The surface this binder covers is mostly loop, with a methionine and a histidine contributed by strands and several charged side chains among them. It belongs to a low copy number virion structural protein from Bacillus, and the sequence shown may be a single domain of it.

Target sequence: MGFSVNYMAGGRFDTPYFPTKTKPYVKGRRIGIYDAMHIDKTTLSFDTEIIAFSVAASNYSDSDHWSLFINDELIADEVYIKDVPEGFNFSVIKPIPAGAILRFEYHNRSAEQKTVWLNYQLLKD

The starting design is a 75-residue minibinder that meets this surface with two helices.

Starting sequence: SLLRELKRIRKRLEDELQRIARRKAADQAELAEVPGDSKRARELRAEIQKLINILATLWAQYDETKAKIEAVENQ

Every structure and every effect on binding described here is computed, not measured. Each candidate is compared with its parent, the best design up to that point. Residues belong to the binder unless marked as the target's.

## Candidate 1

Q: R42, on helix 2, makes no lasting contact with the target. What is the expected outcome of R42→K?

A: Binding is predicted to be comparable, and the parent stays. K42 does not engage the target either, so exchanging one positive side chain for another probably goes unnoticed at the interface.

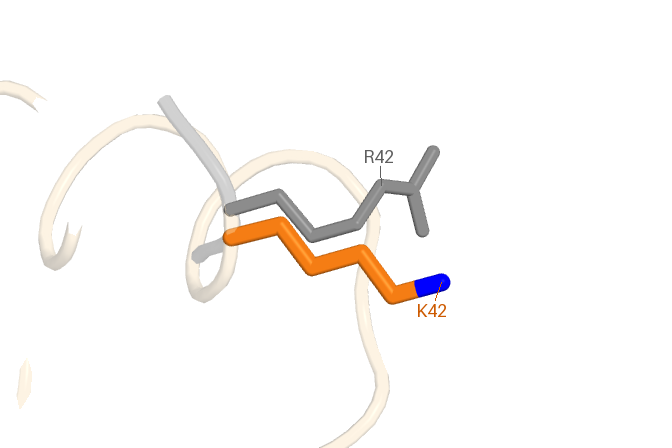
R42→K, with the old side chain gray and the new one orange; target residues, blue in close-ups, are too distant to appear here. Throughout, dashed lines are the polar contacts of just the one model drawn; some don't hold up in repeat predictions, and the text doesn't count them.

## Candidate 2

Q: Q18, on helix 1, rests against target D35, and Y62, on helix 2, against target M37 and H107. With Q18→N and Y62→W, does the binder hold on less or more avidly?

A: Far more avidly, the prediction says, and both substitutions are carried forward. N18 still touches target D35 and adds hydrogen bonds to the backbone of target A36 and M37, while W62 covers the same residues as the tyrosine. Elsewhere, L17 reaches target A36, K66 forms a salt bridge with target D77, and D63 comes near the like-charged target E78. The shorter amide and the broader ring may both help, but this candidate cannot separate them.

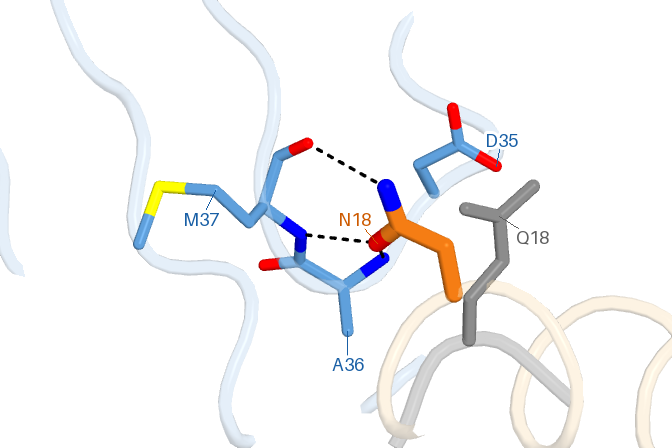
Q18→N beside target D35, A36 and M37.

## Candidate 3

Q: E16, on helix 1, has no steady target contact, while W62 lies on target M37 and H107. Do E16→A and W62→Y make a weaker or stronger partner?

A: Weaker, as modelled, so neither is kept. Y62 touches the same residues, but L17 leaves target A36, K66 loses target D77, and D63 moves away from target E78. Since A16 also stays off the target, the smaller ring is the likelier cause, though it is not tested alone.

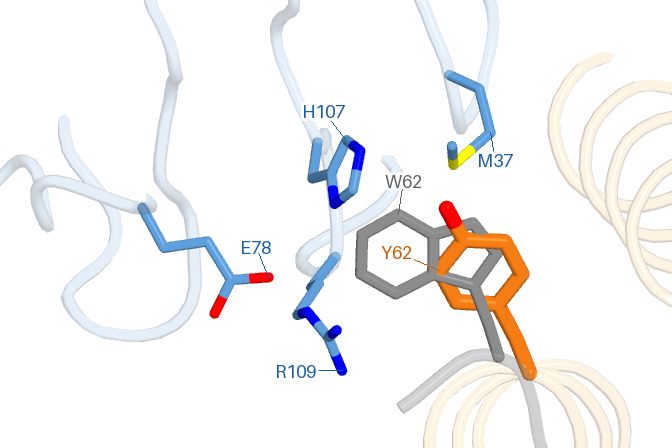
W62→Y with target M37, E78, H107 and R109.

## Candidate 4

Q: N18 bonds to the backbone of target A36 and M37, R40 on helix 2 has no steady partner, and W62 covers target M37 and H107. Should we worry about N18→R, R40→I and W62→Y, or welcome them?

A: Binding is predicted to worsen greatly, and the parent stands. R18 makes a salt bridge with target D35 and keeps the bond to target M37, but loses the one to target A36. I40 stays clear of the target, the neighbouring contacts lost in candidate 3 go again, and K24 gains a bond to the backbone of target S110. Positions 18 and 62 may share the blame.

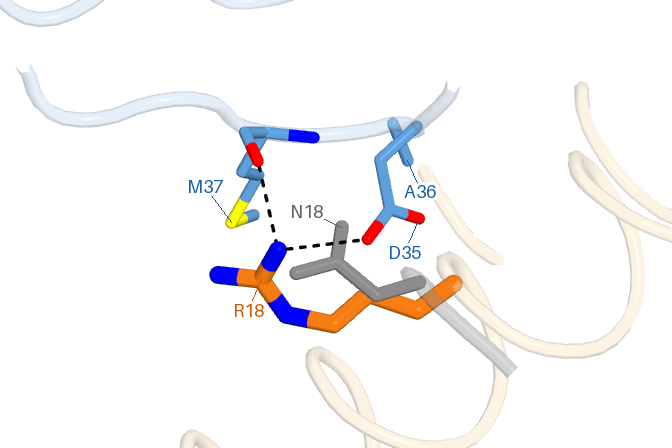
N18→R beside target D35, A36 and M37.

## Candidate 5

Q: E14, on helix 1, leans on target M37. Is E14→M likely to gain or lose affinity?

A: It is predicted to lose a great deal, so E14 stays. M14 still touches target M37, and the only other change is that D63 moves away from target E78. These contacts do not explain the loss.

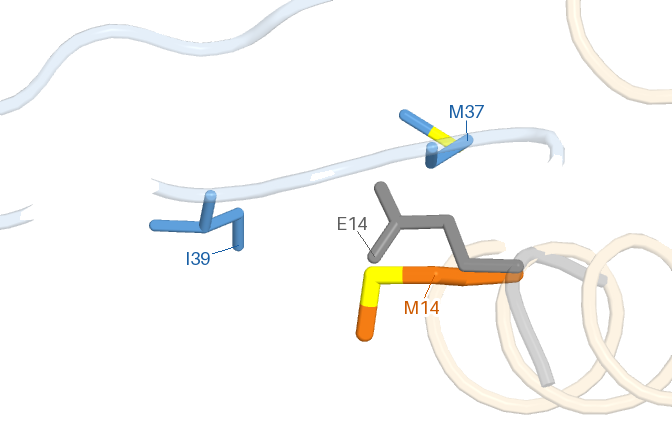
E14→M near target M37 and I39.

## Candidate 6

Q: A25, on helix 1, only grazes target Q113. How does A25→H rate?

A: Beneficial, by prediction, and this becomes the parent. H25 hydrogen-bonds to the backbone of target Y34 and lies against target Y34, E112 and Q113. The larger side chain seems to fill space between target loops that alanine leaves open.

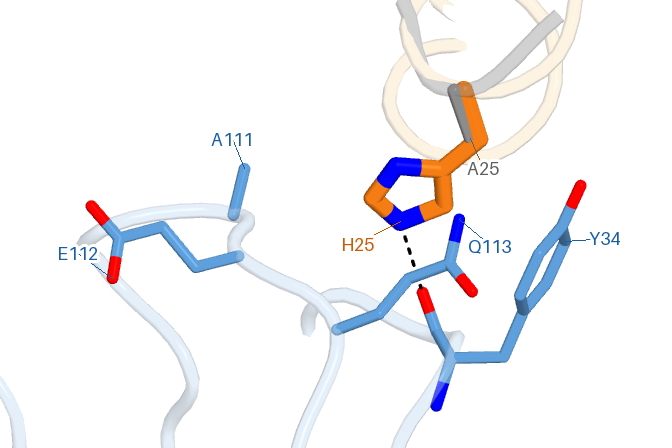
A25→H among target Y34, A111, E112 and Q113.

## Candidate 7

Q: N18 touches target D35 and bonds to the backbone of target A36 and M37. What should we expect from N18→Q?

A: Predicted binding is greatly impaired, and N18 is retained. Q18 keeps its contacts with target D35 and M37 but loses the bond to target A36. L17 also slips off target A36, and H25 off target E112. Glutamine carries the same amide one carbon farther out, so this single substitution suggests that reach matters: backbone hydrogen bonds demand precise placement.

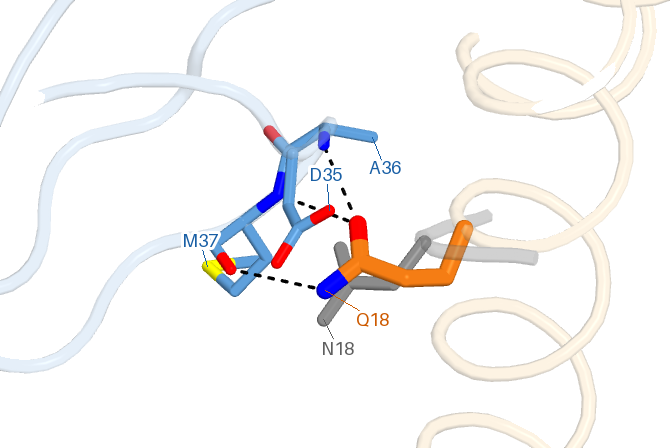
N18→Q beside target D35, A36 and M37.

## Candidate 8

Q: I20, on helix 1, lacks a steady contact; H25 meets target Y34, E112 and Q113; and W59, on helix 2, spans target A36, M37, H107 and R109. Is binding less or more avid with I20→V, H25→A and W59→M?

A: Far less avid, as computed, and all are dropped. The binder cannot be placed reliably, so its contacts are unknown. Undoing the gain at 25 and removing the broad ring at 59 could both contribute.

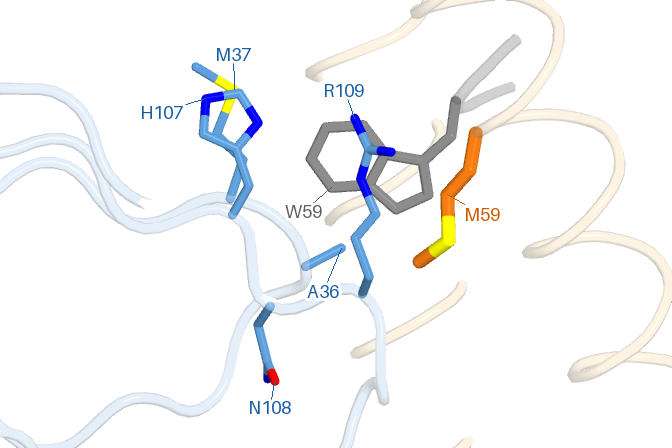
W59→M with target A36, M37, H107, N108 and R109.

## Candidate 9

Q: N18 holds the backbone of target A36 and M37. Does N18→R alone make a weaker or stronger partner?

A: Much weaker, the prediction indicates, so the parent remains. R18 lies against target D35 and M37 and bonds to the latter's backbone. Like glutamine, it misses target A36, which supports the idea that this site suits a short amide.

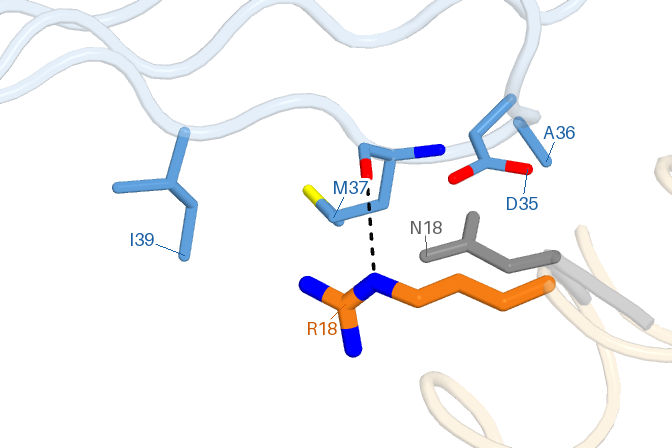
N18→R with target D35, A36, M37 and I39.

## Candidate 10

Q: L17, on helix 1, touches target A36. On helix 2, A46 has no steady contact and K66 pairs with target D77 and E78. Are L17→I, A46→K and K66→E cause for concern or for hope?

A: Concern: binding is expected to be far worse, and none is kept. No dependable bound arrangement emerges. A negative charge facing the target's acidic pair is a plausible culprit, but the other substitutions cannot be cleared.

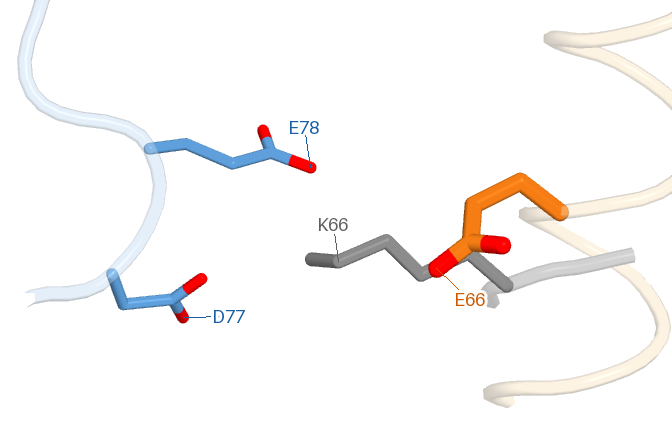
K66→E near target D77 and E78.

## Candidate 11

Q: E14 sits against target M37. Does E14→I stand to gain or lose affinity?

A: It is expected to lose affinity, and is set aside. I14 touches target M37 too, so the contacts offer no explanation. As with methionine, a greasier side chain beside a greasy target residue brings no automatic benefit.

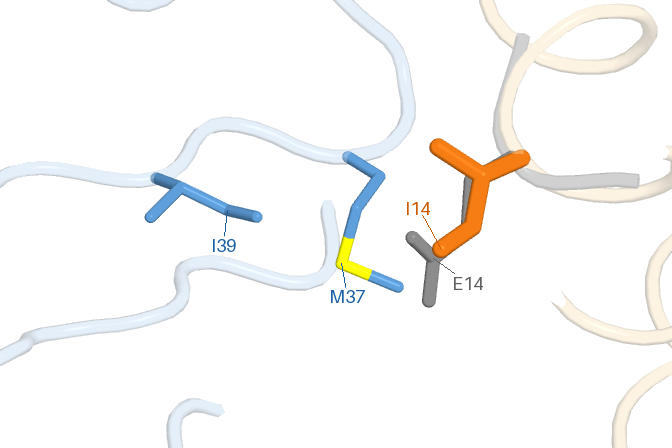
E14→I near target M37 and I39.

## Candidate 12

Q: H25 touches target Y34, E112 and Q113 and bonds to the tyrosine's backbone. Q28 on helix 1 and K50 on helix 2 have no steady partners. How do H25→I, Q28→D and K50→E rate together?

A: Beneficial, as modelled, and all three enter the parent. I25 gives up the hydrogen bond but nestles among target Y34, A111, E112 and Q113. D28 just brushes target A111, E50 stays off the target, and A21 and R22 now press on target D35. Closer packing around isoleucine is a reasonable explanation, although the charge changes may contribute.

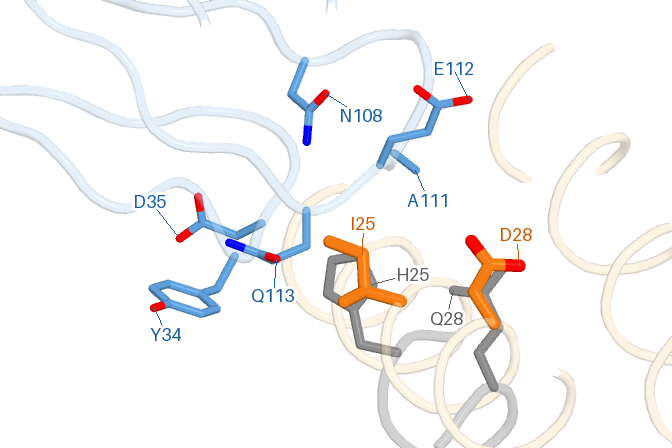
H25→I and Q28→D with target Y34, D35, N108, A111, E112 and Q113.

## Candidate 13

Q: W59 spreads over target A36, M37, H107 and R109. What outcome is expected for W59→T?

A: Binding is predicted to be impaired, so W59 stays. T59 reaches only target R109. K66 no longer rests against target E78, while D63 and E70 draw away from the target's acidic pair. Threonine is presumably too small to cover this patch.

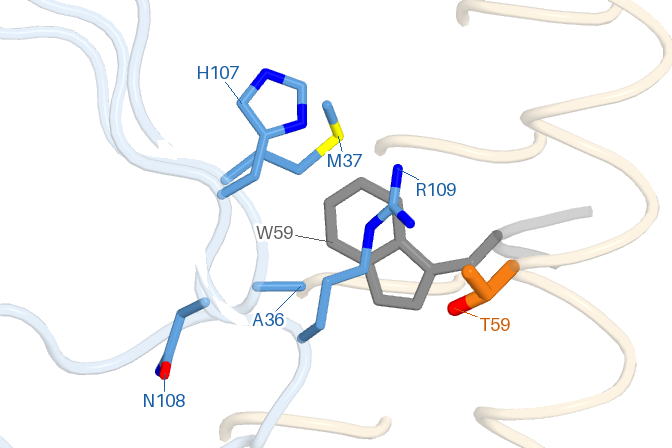
W59→T with target A36, M37, H107, N108 and R109.

## Candidate 14

Q: A21, on helix 1, tucks against target D35 and A36. Does the A21→S candidate bind less or more avidly?

A: About equally, by prediction, and the parent is unchanged. S21 keeps those contacts and bonds to the backbone of target Y34. R22 shifts its packing from target D35 to Y34, K66 loses target D77, and D63 leaves target E78. The new bond may only repay the cost of stripping water from the hydroxyl.

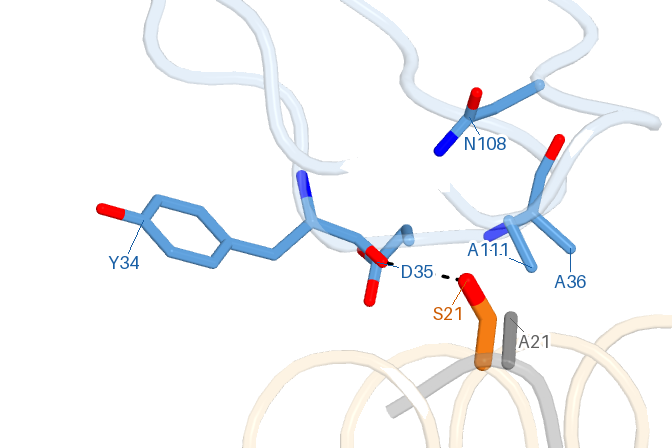
A21→S among target Y34, D35, A36, N108 and A111.

## Candidate 15

Q: On helix 1, E14 touches target M37, N18 bonds to the backbone of target A36 and M37, and K24 to that of target A111. Do E14→D, N18→T and K24→M give a weaker or stronger partner?

A: Far weaker, as computed, and none goes forward. The binder's placement is too uncertain to assign contacts. Earlier candidates cast suspicion on the loss of N18, but its share is unknown.

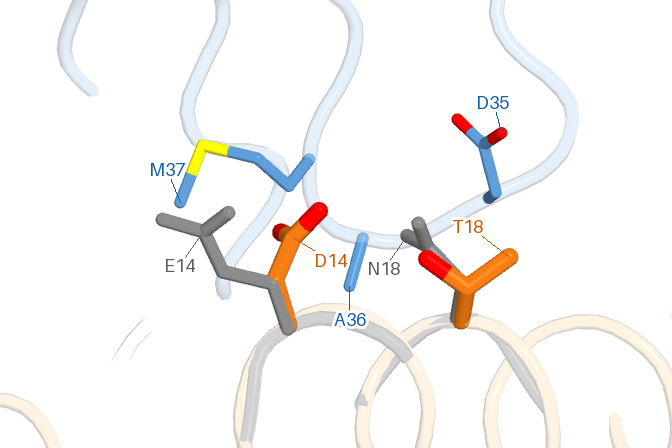
N18→T and E14→D, overlaid on the parent's pose, with target D35, A36 and M37.

## Candidate 16

Q: K24 lies against target A111 and hydrogen-bonds to its backbone. Should K24→Y worry us or encourage us?

A: Binding is predicted to worsen, so K24 remains. Y24 still touches target A111 but without the bond, and I25 loses target E112. A flexible lysine probably reaches the backbone oxygen more easily than a rigid ring can.

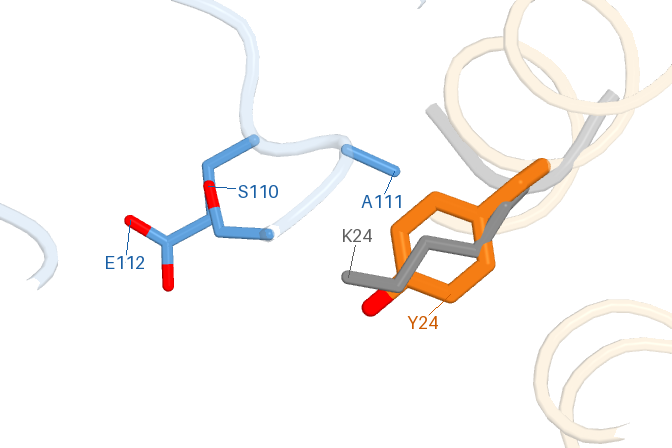
K24→Y beside target S110, A111 and E112.

## Candidate 17

Q: R22, on helix 1, rests on target D35 and forms a salt bridge with it. Is R22→K likely to gain or lose affinity?

A: Likely neither; predicted affinity holds, and the parent is kept. K22 touches target D35 without the salt bridge, which suggests that this charge pair adds little.

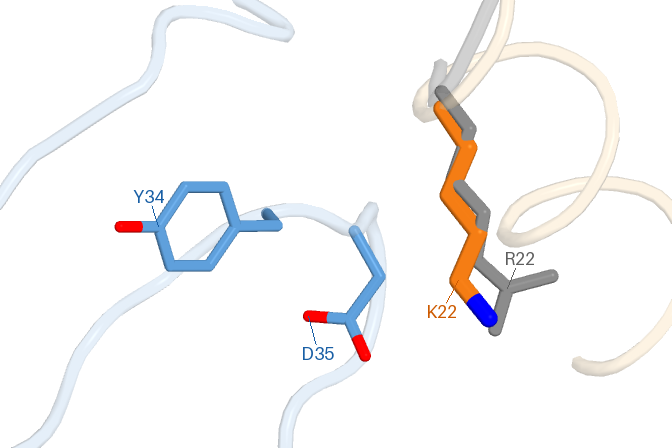
R22→K beside target Y34 and D35.

## Candidate 18

Q: E14 contacts target M37. How does E14→Y rate?

A: Neutral, as modelled, so E14 stays. Y14 extends across target M37 and I39, while K66 loses its salt bridge to target D77 and its packing against target E78, and D63 moves off target E78. Gains and losses may cancel, though why tyrosine is tolerated when methionine and isoleucine are not remains unclear.

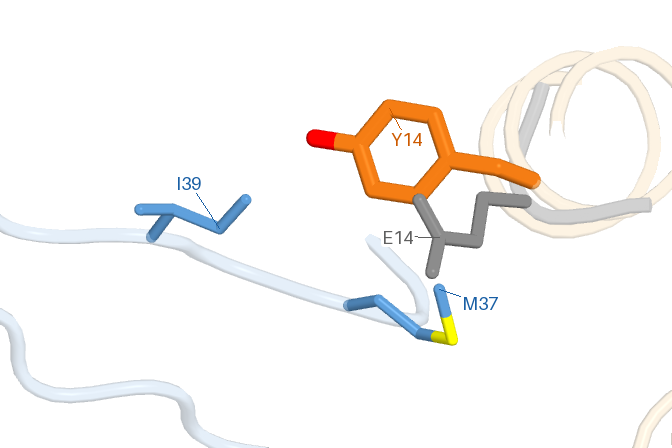
E14→Y near target M37 and I39.

## Candidate 19

Q: W59 covers target A36, M37, H107 and R109. What do we expect of W59→Y?

A: Computed binding is impaired, and the tryptophan is retained. Y59 touches target A36 and R109 and bonds to the former's backbone, but, like threonine, it leaves target M37 and H107. A hydrogen bond apparently cannot replace that coverage.

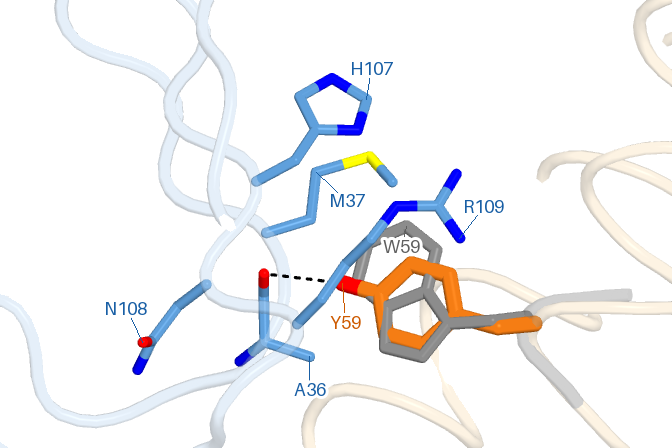
W59→Y with target A36, M37, H107, N108 and R109.

## What this target asks of a binder

The best design overall is candidate 12, predicted to bind far better than the start, with a confidently modelled interface. It carries Q18→N, A25→I, Q28→D, K50→E and Y62→W.

Final sequence: SLLRELKRIRKRLEDELNRIARRKIADDAELAEVPGDSKRARELRAEIQELINILATLWAQWDETKAKIEAVENQ

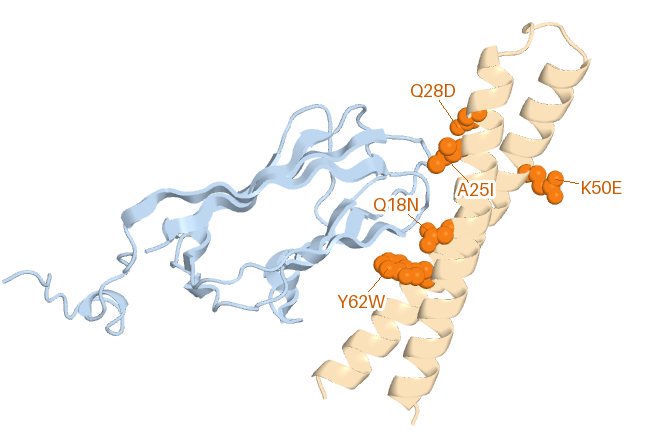
The whole final complex, with the target pale blue, the binder pale orange and the side chains that differ from the start as orange spheres.

On helix 1, the predictions favor side chains that fit the target's exposed backbone: asparagine at 18 for target A36 and M37, and lysine at 24 for target A111. They prefer something larger than alanine at 25, between target Y34 and Q113, where the best design has isoleucine. Alanine or serine serves at 21, arginine or lysine at 22, and glutamate or tyrosine at 14.

On helix 2, they favor broad aromatic rings around target M37: tryptophan at 59 and, on less direct evidence, at 62. K66 complements target D77 and E78, and D63 pairs with target R109, though neither is tested alone.

The predictions argue against glutamine or arginine at 18, smaller residues at 59, methionine or isoleucine at 14, tyrosine at 24 and, more tentatively, an acid at 66. An added hydrogen bond or salt bridge does not by itself earn a better prediction; what seems to count is adding contact while preserving the fit already there.